Scientist: One histidine on this bacterial DUF4326 domain-containing protein sits among side chains from several parts of our 78-residue minibinder.

The target sequence is MPERVQLSRKKGWRMPPNTVSVARPTKWGNPFKVGRPGSGLPEHKTQQGAVSAFRRAILNPVGGHGHLLDFDPHEVVALRGKNLACWCLLHEPCHADVLLEIANRPLICEVTRV

The starting binder is QPFEIGKIPSEKELKKMVKVLKKYGLNISIKELKKKREKEKNEPEKFSLFQAKLSKELKKKHKSKLSHYELYALYKIQ

How do they meet?

Colleague: Every structure and binding outcome here is a prediction from modelled complexes, not a measurement. That histidine is the target's His74, on a short helix, flanked by the binder's Phe3, Ser48 and Gln51 from helix 3, and Tyr75 from helix 4. The binder's Ile5, in its N-terminal loop, rests on the target's Val76, Val77 and Ile102. Each step makes swaps in the parent, the best design so far, and is compared with it.

Scientist: What does E45D/L49I/Q51Y do to the starting binder?

Colleague: It is predicted to bind far more weakly, and no reliable pose emerges. In the parent, Glu45 forms a salt bridge with the target's Arg80, Leu49 lies against its Val77, and Gln51 against its His74. Shorter reach, altered branching or an oversized ring could each disturb helix 3's fit.

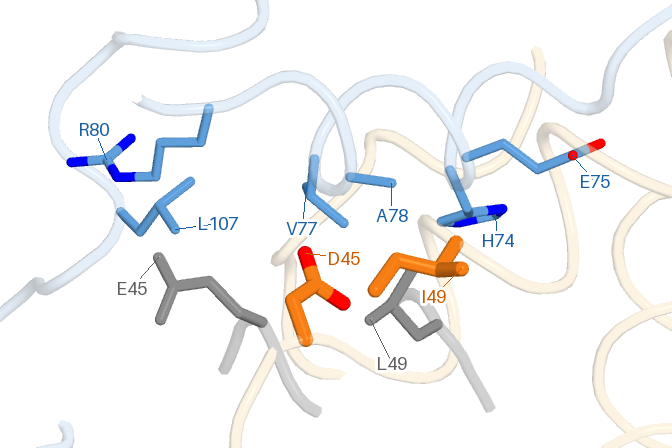
E45D and L49I overlaid on the parent's pose near the target's Val77 and Arg80, with old side chains gray, new ones orange and target residues blue. Only one of the repeated predictions is pictured each time, with dashes for its possible hydrogen bonds; the discussion ignores those that don't recur across predictions.

Scientist: And F3Y/K7F/K63G?

Colleague: Predicted affinity falls sharply, leaving the binder's placement uncertain. The parent's Phe3 nestles against the target's Leu59, Pro73 and His74, with a backbone hydrogen bond to Leu59. An added hydroxyl may not suit that spot, though the swaps at the binder's Lys7 and Lys63, neither in steady contact, could also matter.

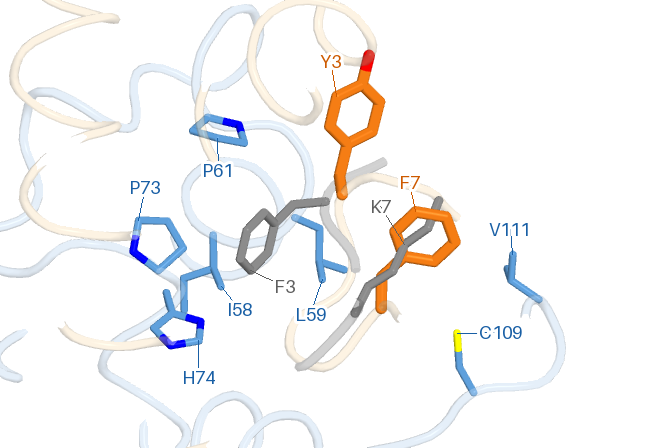
F3Y and K7F with the target's Leu59, Pro73, His74 and Cys109.

Scientist: How about P2N/L49V?

Colleague: The modelled interface deteriorates badly, with no dependable pose. The binder's Pro2 only grazes the target's Leu59 and Asn60, while its Leu49 leans on the target's Val77. Valine may be too short there, but I cannot separate the swaps.

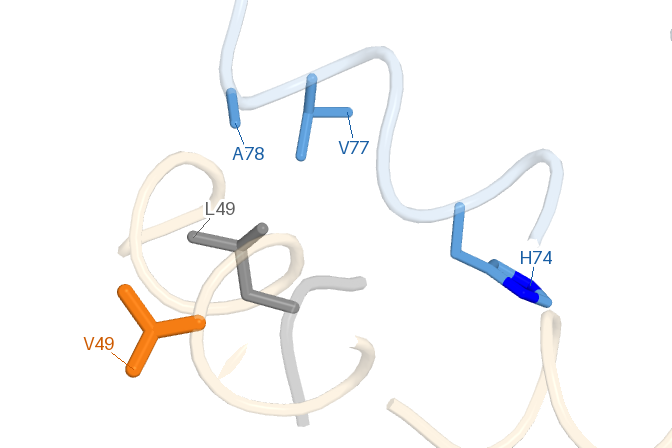
L49V overlaid on the parent's pose near the target's Val77 and Ala78.

Scientist: What comes of F3M/A52Q?

Colleague: It is far inferior by the score and has no trustworthy placement. Methionine replaces the binder's flat Phe3 ring with a flexible chain. The binder's Ala52 sits against the target's Asp72 and Glu75, where glutamine may lack room.

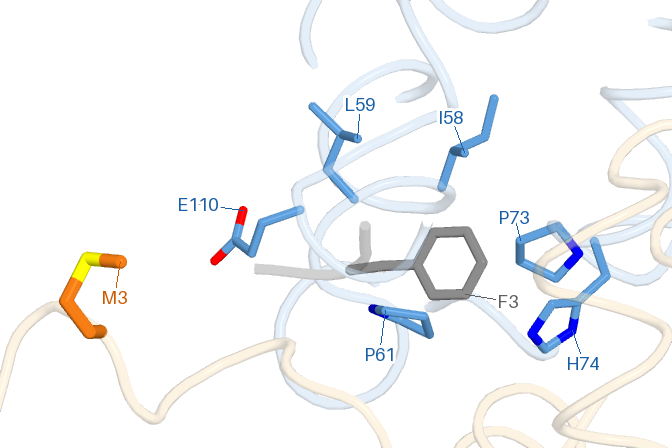
F3M overlaid on the parent's pose beside the target's Leu59, Pro73 and His74.

Scientist: Where does P44F/K56I lead?

Colleague: It is predicted to diminish binding greatly, and the pose is unresolved. The parent's Pro44 touches the target's Leu107, and its Lys56 lies near the target's similarly charged Lys27. Removing that repulsion sounds helpful, but lysine may suit the acidic residues nearby, or phenylalanine may crowd Leu107.

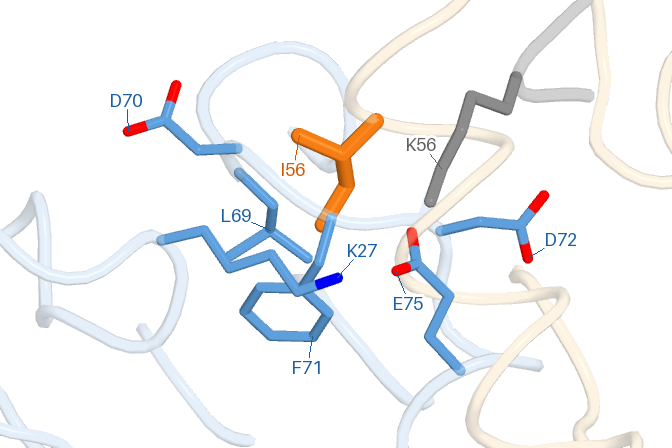
K56I overlaid on the parent's pose near the target's Lys27, Asp72 and Glu75.

Scientist: What happens with I5L/E38D/A73V?

Colleague: Predicted affinity rises, and this becomes the parent. The binder's Leu5 keeps isoleucine's contacts with the target's Val76, Val77 and Ile102, and also reaches its His74, Ala103 and Leu107. Leucine branches farther from the backbone, which may fit this hydrophobic patch better. Binder positions 38 and 73 make no steady contact before or after, although indirect effects remain possible.

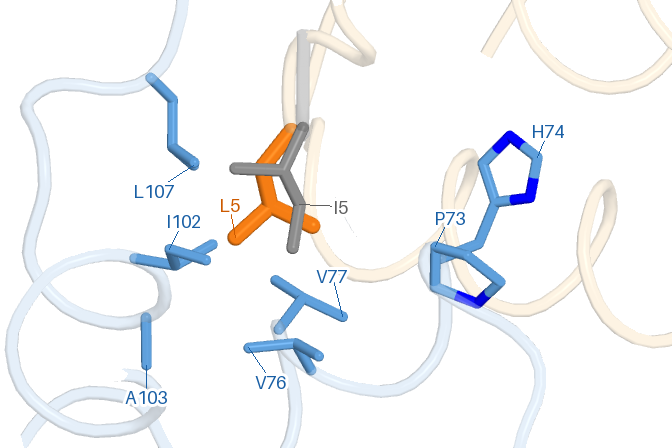
I5L among the target's His74, Val76, Val77, Ile102, Ala103 and Leu107.

Scientist: From that parent, what about S48A/Q51L?

Colleague: It is predicted to bind more weakly. The binder's Ser48 rests on the target's Val77, whereas alanine only brushes His74, and Leu51 loses glutamine's contact with that histidine. Despite some new contacts elsewhere, the binder's Phe3 loses its backbone hydrogen bond. These polar side chains may help seat the whole binder.

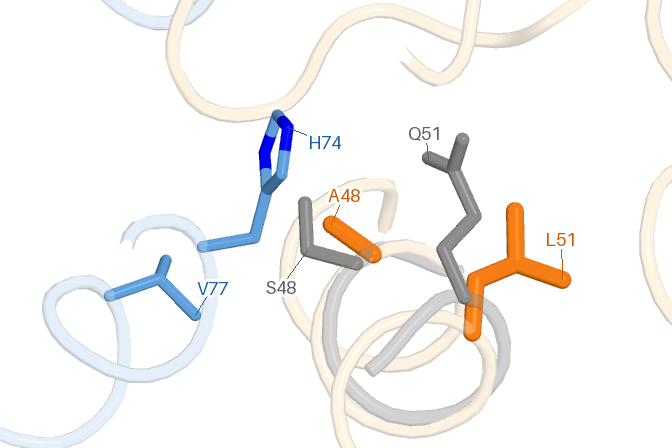
S48A and Q51L beside the target's His74 and Val77.

Scientist: And G6H/K56Y?

Colleague: That step is far inferior by the score, without a credible pose. The parent's Gly6 skims the target's Leu107 and Ile108, and a side chain there might crowd the loop. Its Lys56 now forms a salt bridge with the target's Glu75, which tyrosine cannot supply.

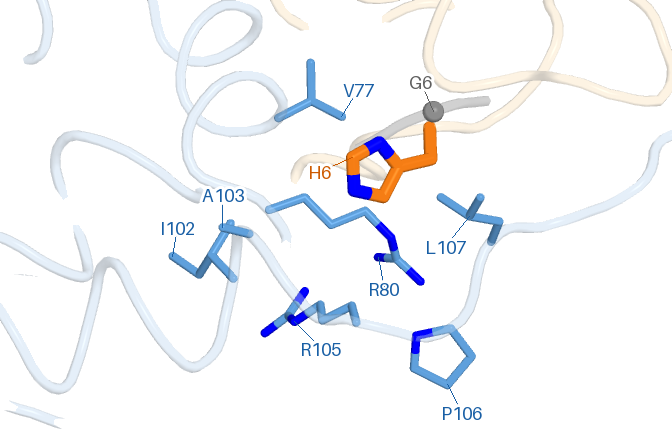
G6H near the target's Val77, Arg80 and Leu107.

Scientist: How does Y72F/Y75L fare in helix 4?

Colleague: Predicted affinity drops steeply, and the binder has no clear placement. In the parent, both tyrosines lie against the target's Val62, and Tyr75 also covers its Pro61 and Pro73. Rings stack well on proline, so leucine may be a poor substitute, though both hydroxyls disappear too.

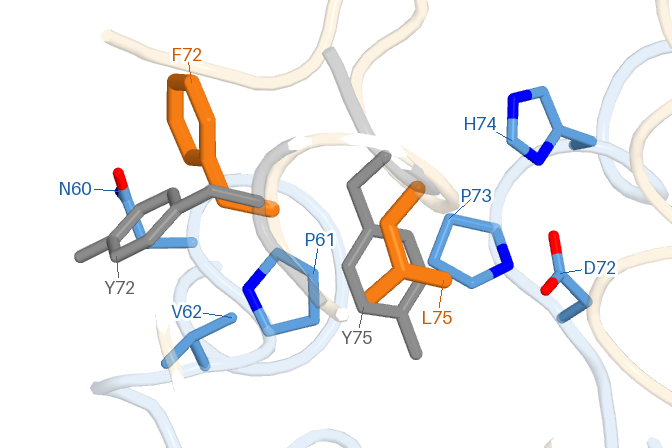
Y72F and Y75L near the target's Pro61, Val62 and Pro73.

Scientist: What does E4Q/K56F give?

Colleague: The modelled interface deteriorates. The binder's Glu4 rests on the target's Ile108, which Gln4 hardly touches. Phe56 lies against the target's Asp70, Phe71 and Asp72 but gives up the salt bridge to Glu75. Hydrophobic contact may be a poor trade for charge pairing on this acidic stretch.

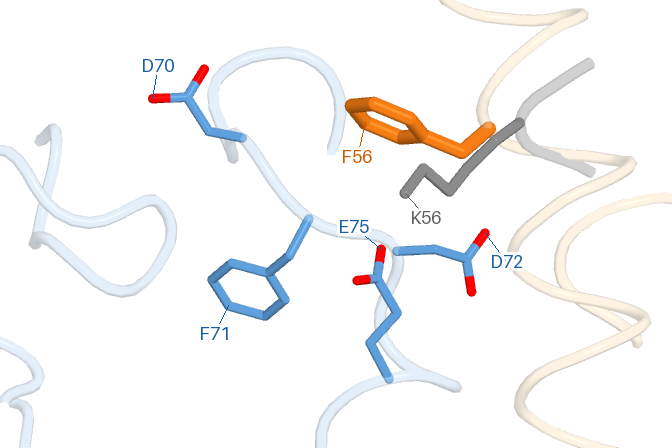
K56F beside the target's Asp70, Phe71, Asp72 and Glu75.

Scientist: What about L5V/K41Y?

Colleague: It is predicted to bind much more weakly, with no settled pose. Valine may underfill the patch around the target's Val77 and Ile102 that the binder's Leu5 occupies. The binder's Lys41 only grazes the target's Cys109, but a bulky ring there could also interfere.

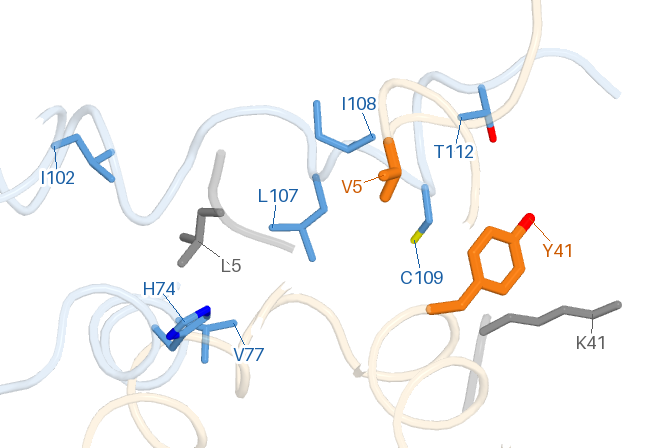
L5V and K41Y overlaid on the parent's pose near the target's Val77, Ile102 and Cys109.

Scientist: And L5M/S48G?

Colleague: Predicted affinity falls a long way, and the pose is unreliable. Methionine is hydrophobic but lacks the branched shape of the binder's Leu5. Glycine removes the Ser48 side chain from against the target's Val77 and may loosen helix 3. Either could be responsible.

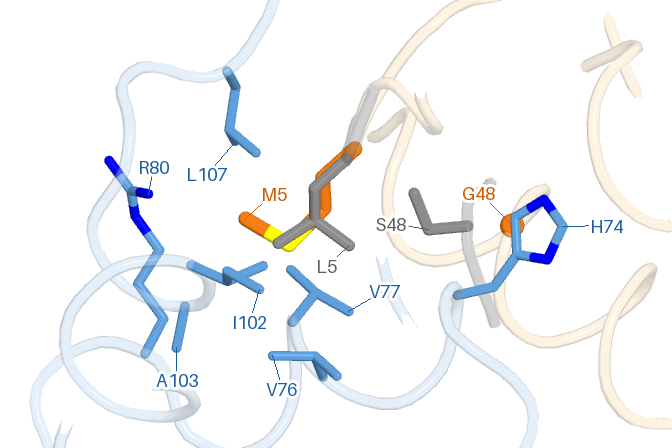
L5M and S48G around the target's His74, Val77 and Ile102.

Scientist: How does F3N/K41R do?

Colleague: It is far inferior by the score, with no convincing placement. Arginine keeps the charge at the binder's peripheral position 41, while small, polar asparagine replaces the ring lying on the target's Leu59 and Pro73. I suspect the lost ring, since every design replacing Phe3 fares poorly, though always alongside other swaps.

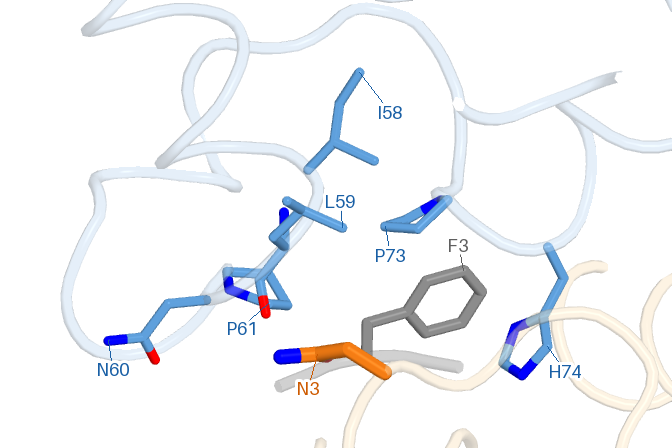
F3N overlaid on the parent's pose near the target's Leu59, Pro73 and His74.

Scientist: What follows from E4M/Q51T?

Colleague: The pair is predicted to diminish binding. The binder's Met4 keeps the contact with the target's Ile108, but Thr51 no longer holds its His74. As with S48A/Q51L, the binder's Phe3 loses its backbone hydrogen bond, and Leu5 slips off the target's His74 and Val76. That shared pattern suggests Gln51 helps position the N-terminal loop.

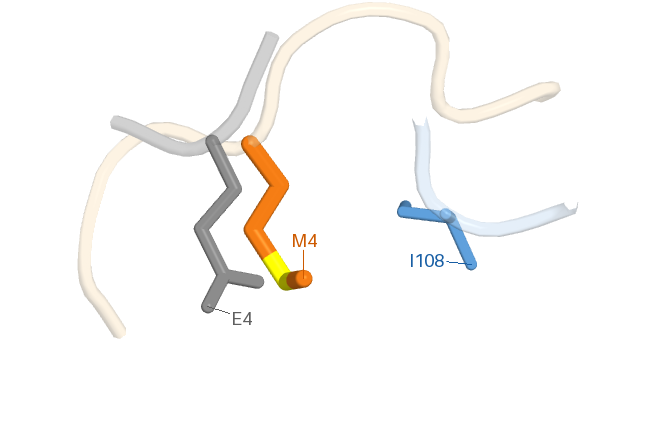
E4M beside the target's Ile108.

Scientist: And L49Q/Q51L?

Colleague: The modelled interface deteriorates severely, and no firm pose remains. The binder loses Gln51 beside the target's His74 and puts a polar amide where Leu49 meets the target's Val77. Q51L retains a pose when paired with S48A, so losing Leu49 plausibly adds to the damage.

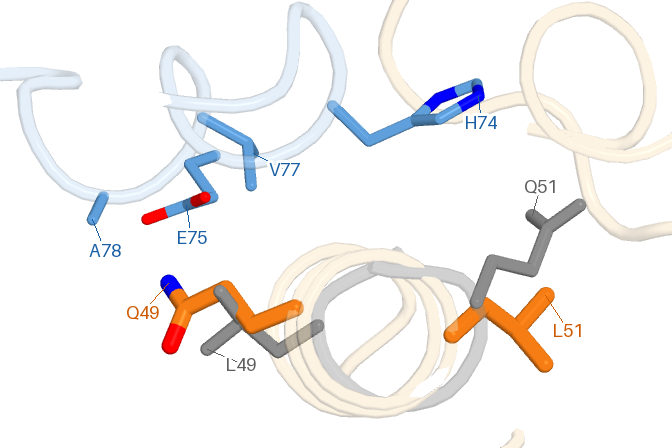
L49Q and Q51L near the target's His74, Glu75 and Val77.

Scientist: What does P2Q/E4Q do?

Colleague: It is predicted to bind far more tightly and becomes the parent. The binder's Gln2 settles against the target's Leu59, which proline only skims, while Gln4 loosens contact with its Ile108. The binder's Tyr75 leaves the target's Val62, meets His74 and hydrogen-bonds to Asp72. E4Q also appears in an inferior design, so Gln2 or the combination may be what helps, perhaps by letting the loop lie closer.

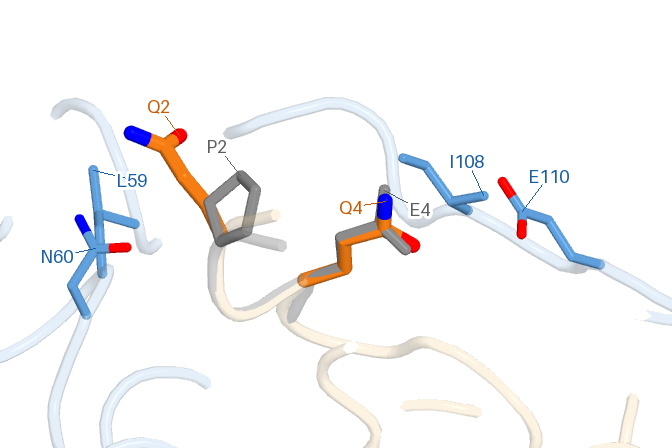
P2Q and E4Q near the target's Leu59, Asn60 and Ile108.

Scientist: Building on that, what about S55I/E70D?

Colleague: The modelled interface improves, giving a new parent. The binder's Ile55 forfeits serine's hydrogen bond to the target's Asp72 and makes only glancing contact, while its position 70 stays out of steady contact. The local changes therefore don't explain the gain. A shift in seating might: the binder's Ser48 now hydrogen-bonds to the target's His74 backbone, and its Leu71 and Tyr75 meet the target's Val62, although the salt bridge to Arg80 is lost.

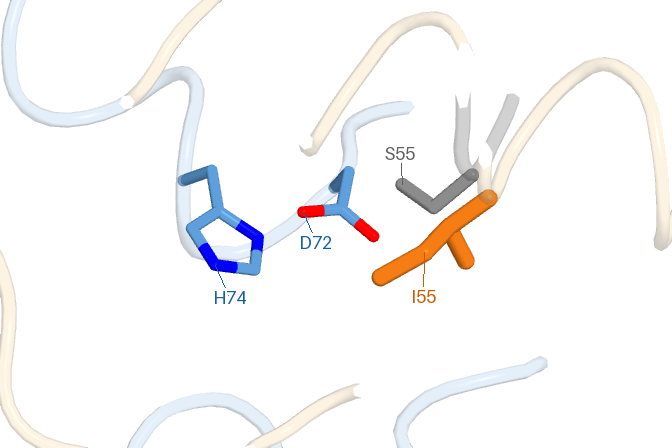
S55I beside the target's Asp72 and His74.

Scientist: And K7Y/E40L?

Colleague: Predicted affinity is about unchanged, so the parent stays. Neither original residue touches the target steadily. The binder's Tyr7 just brushes the target's Ile108, and Leu40 stays clear. The salt bridge to the target's Arg80 returns, while the binder's Tyr75 leaves Val62 and its Lys76 loses a hydrogen bond to His74, changes that may offset each other.

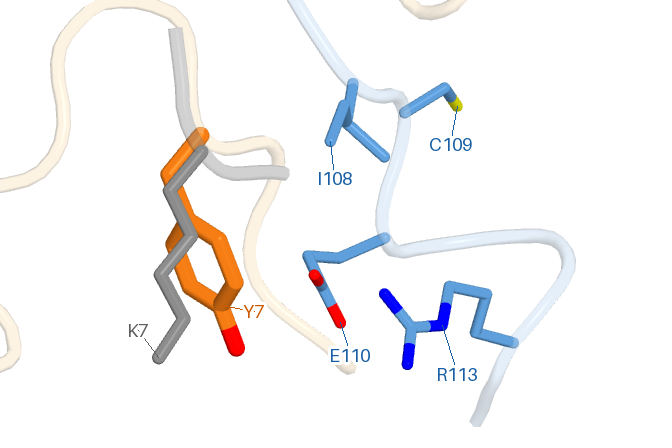
K7Y near the target's Ile108, Cys109 and Glu110.

Scientist: Which design comes out best overall?

Colleague: The one carrying P2Q/E4Q/I5L/E38D/S55I/E70D/A73V. It is far superior to the start by the score, with a confidently predicted interface.

Its sequence is QQFQLGKIPSEKELKKMVKVLKKYGLNISIKELKKKRDKEKNEPEKFSLFQAKLIKELKKKHKSKLSHYDLYVLYKIQ

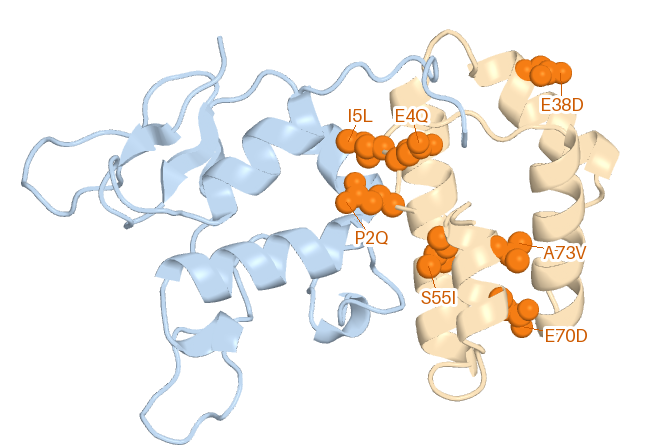
The final complex, with the target pale blue, the binder pale orange and side chains that differ from the start as orange spheres.

Scientist: So what does this target want from a binder?

Colleague: The predictions favor hydrophobic packing around the target's His74, supported by well-placed polar groups, though no swap is tested alone. On the binder, that means phenylalanine at 3 against the target's Leu59 and Pro73, leucine at 5 on its Val76, Val77 and Ile102, and glutamines at 2 and 4. Helix 3 does best with Ser48 and Gln51 beside the target's His74, Leu49 on its Val77, a small Ala52, and Lys56 paired with its Glu75. Helix 4 offers Tyr72 and Tyr75 to the target's Val62, with Tyr75 also reaching Pro61 and Asp72.

The predictions argue against replacing the binder's Phe3, shrinking its Leu5, altering Leu49 or Gln51, or trading Lys56 for an uncharged, bulky residue. The salt bridge to the target's Arg80 looks dispensable, and adding hydrophobic side chains at the binder's outlying positions 7 and 40 brings no predicted benefit.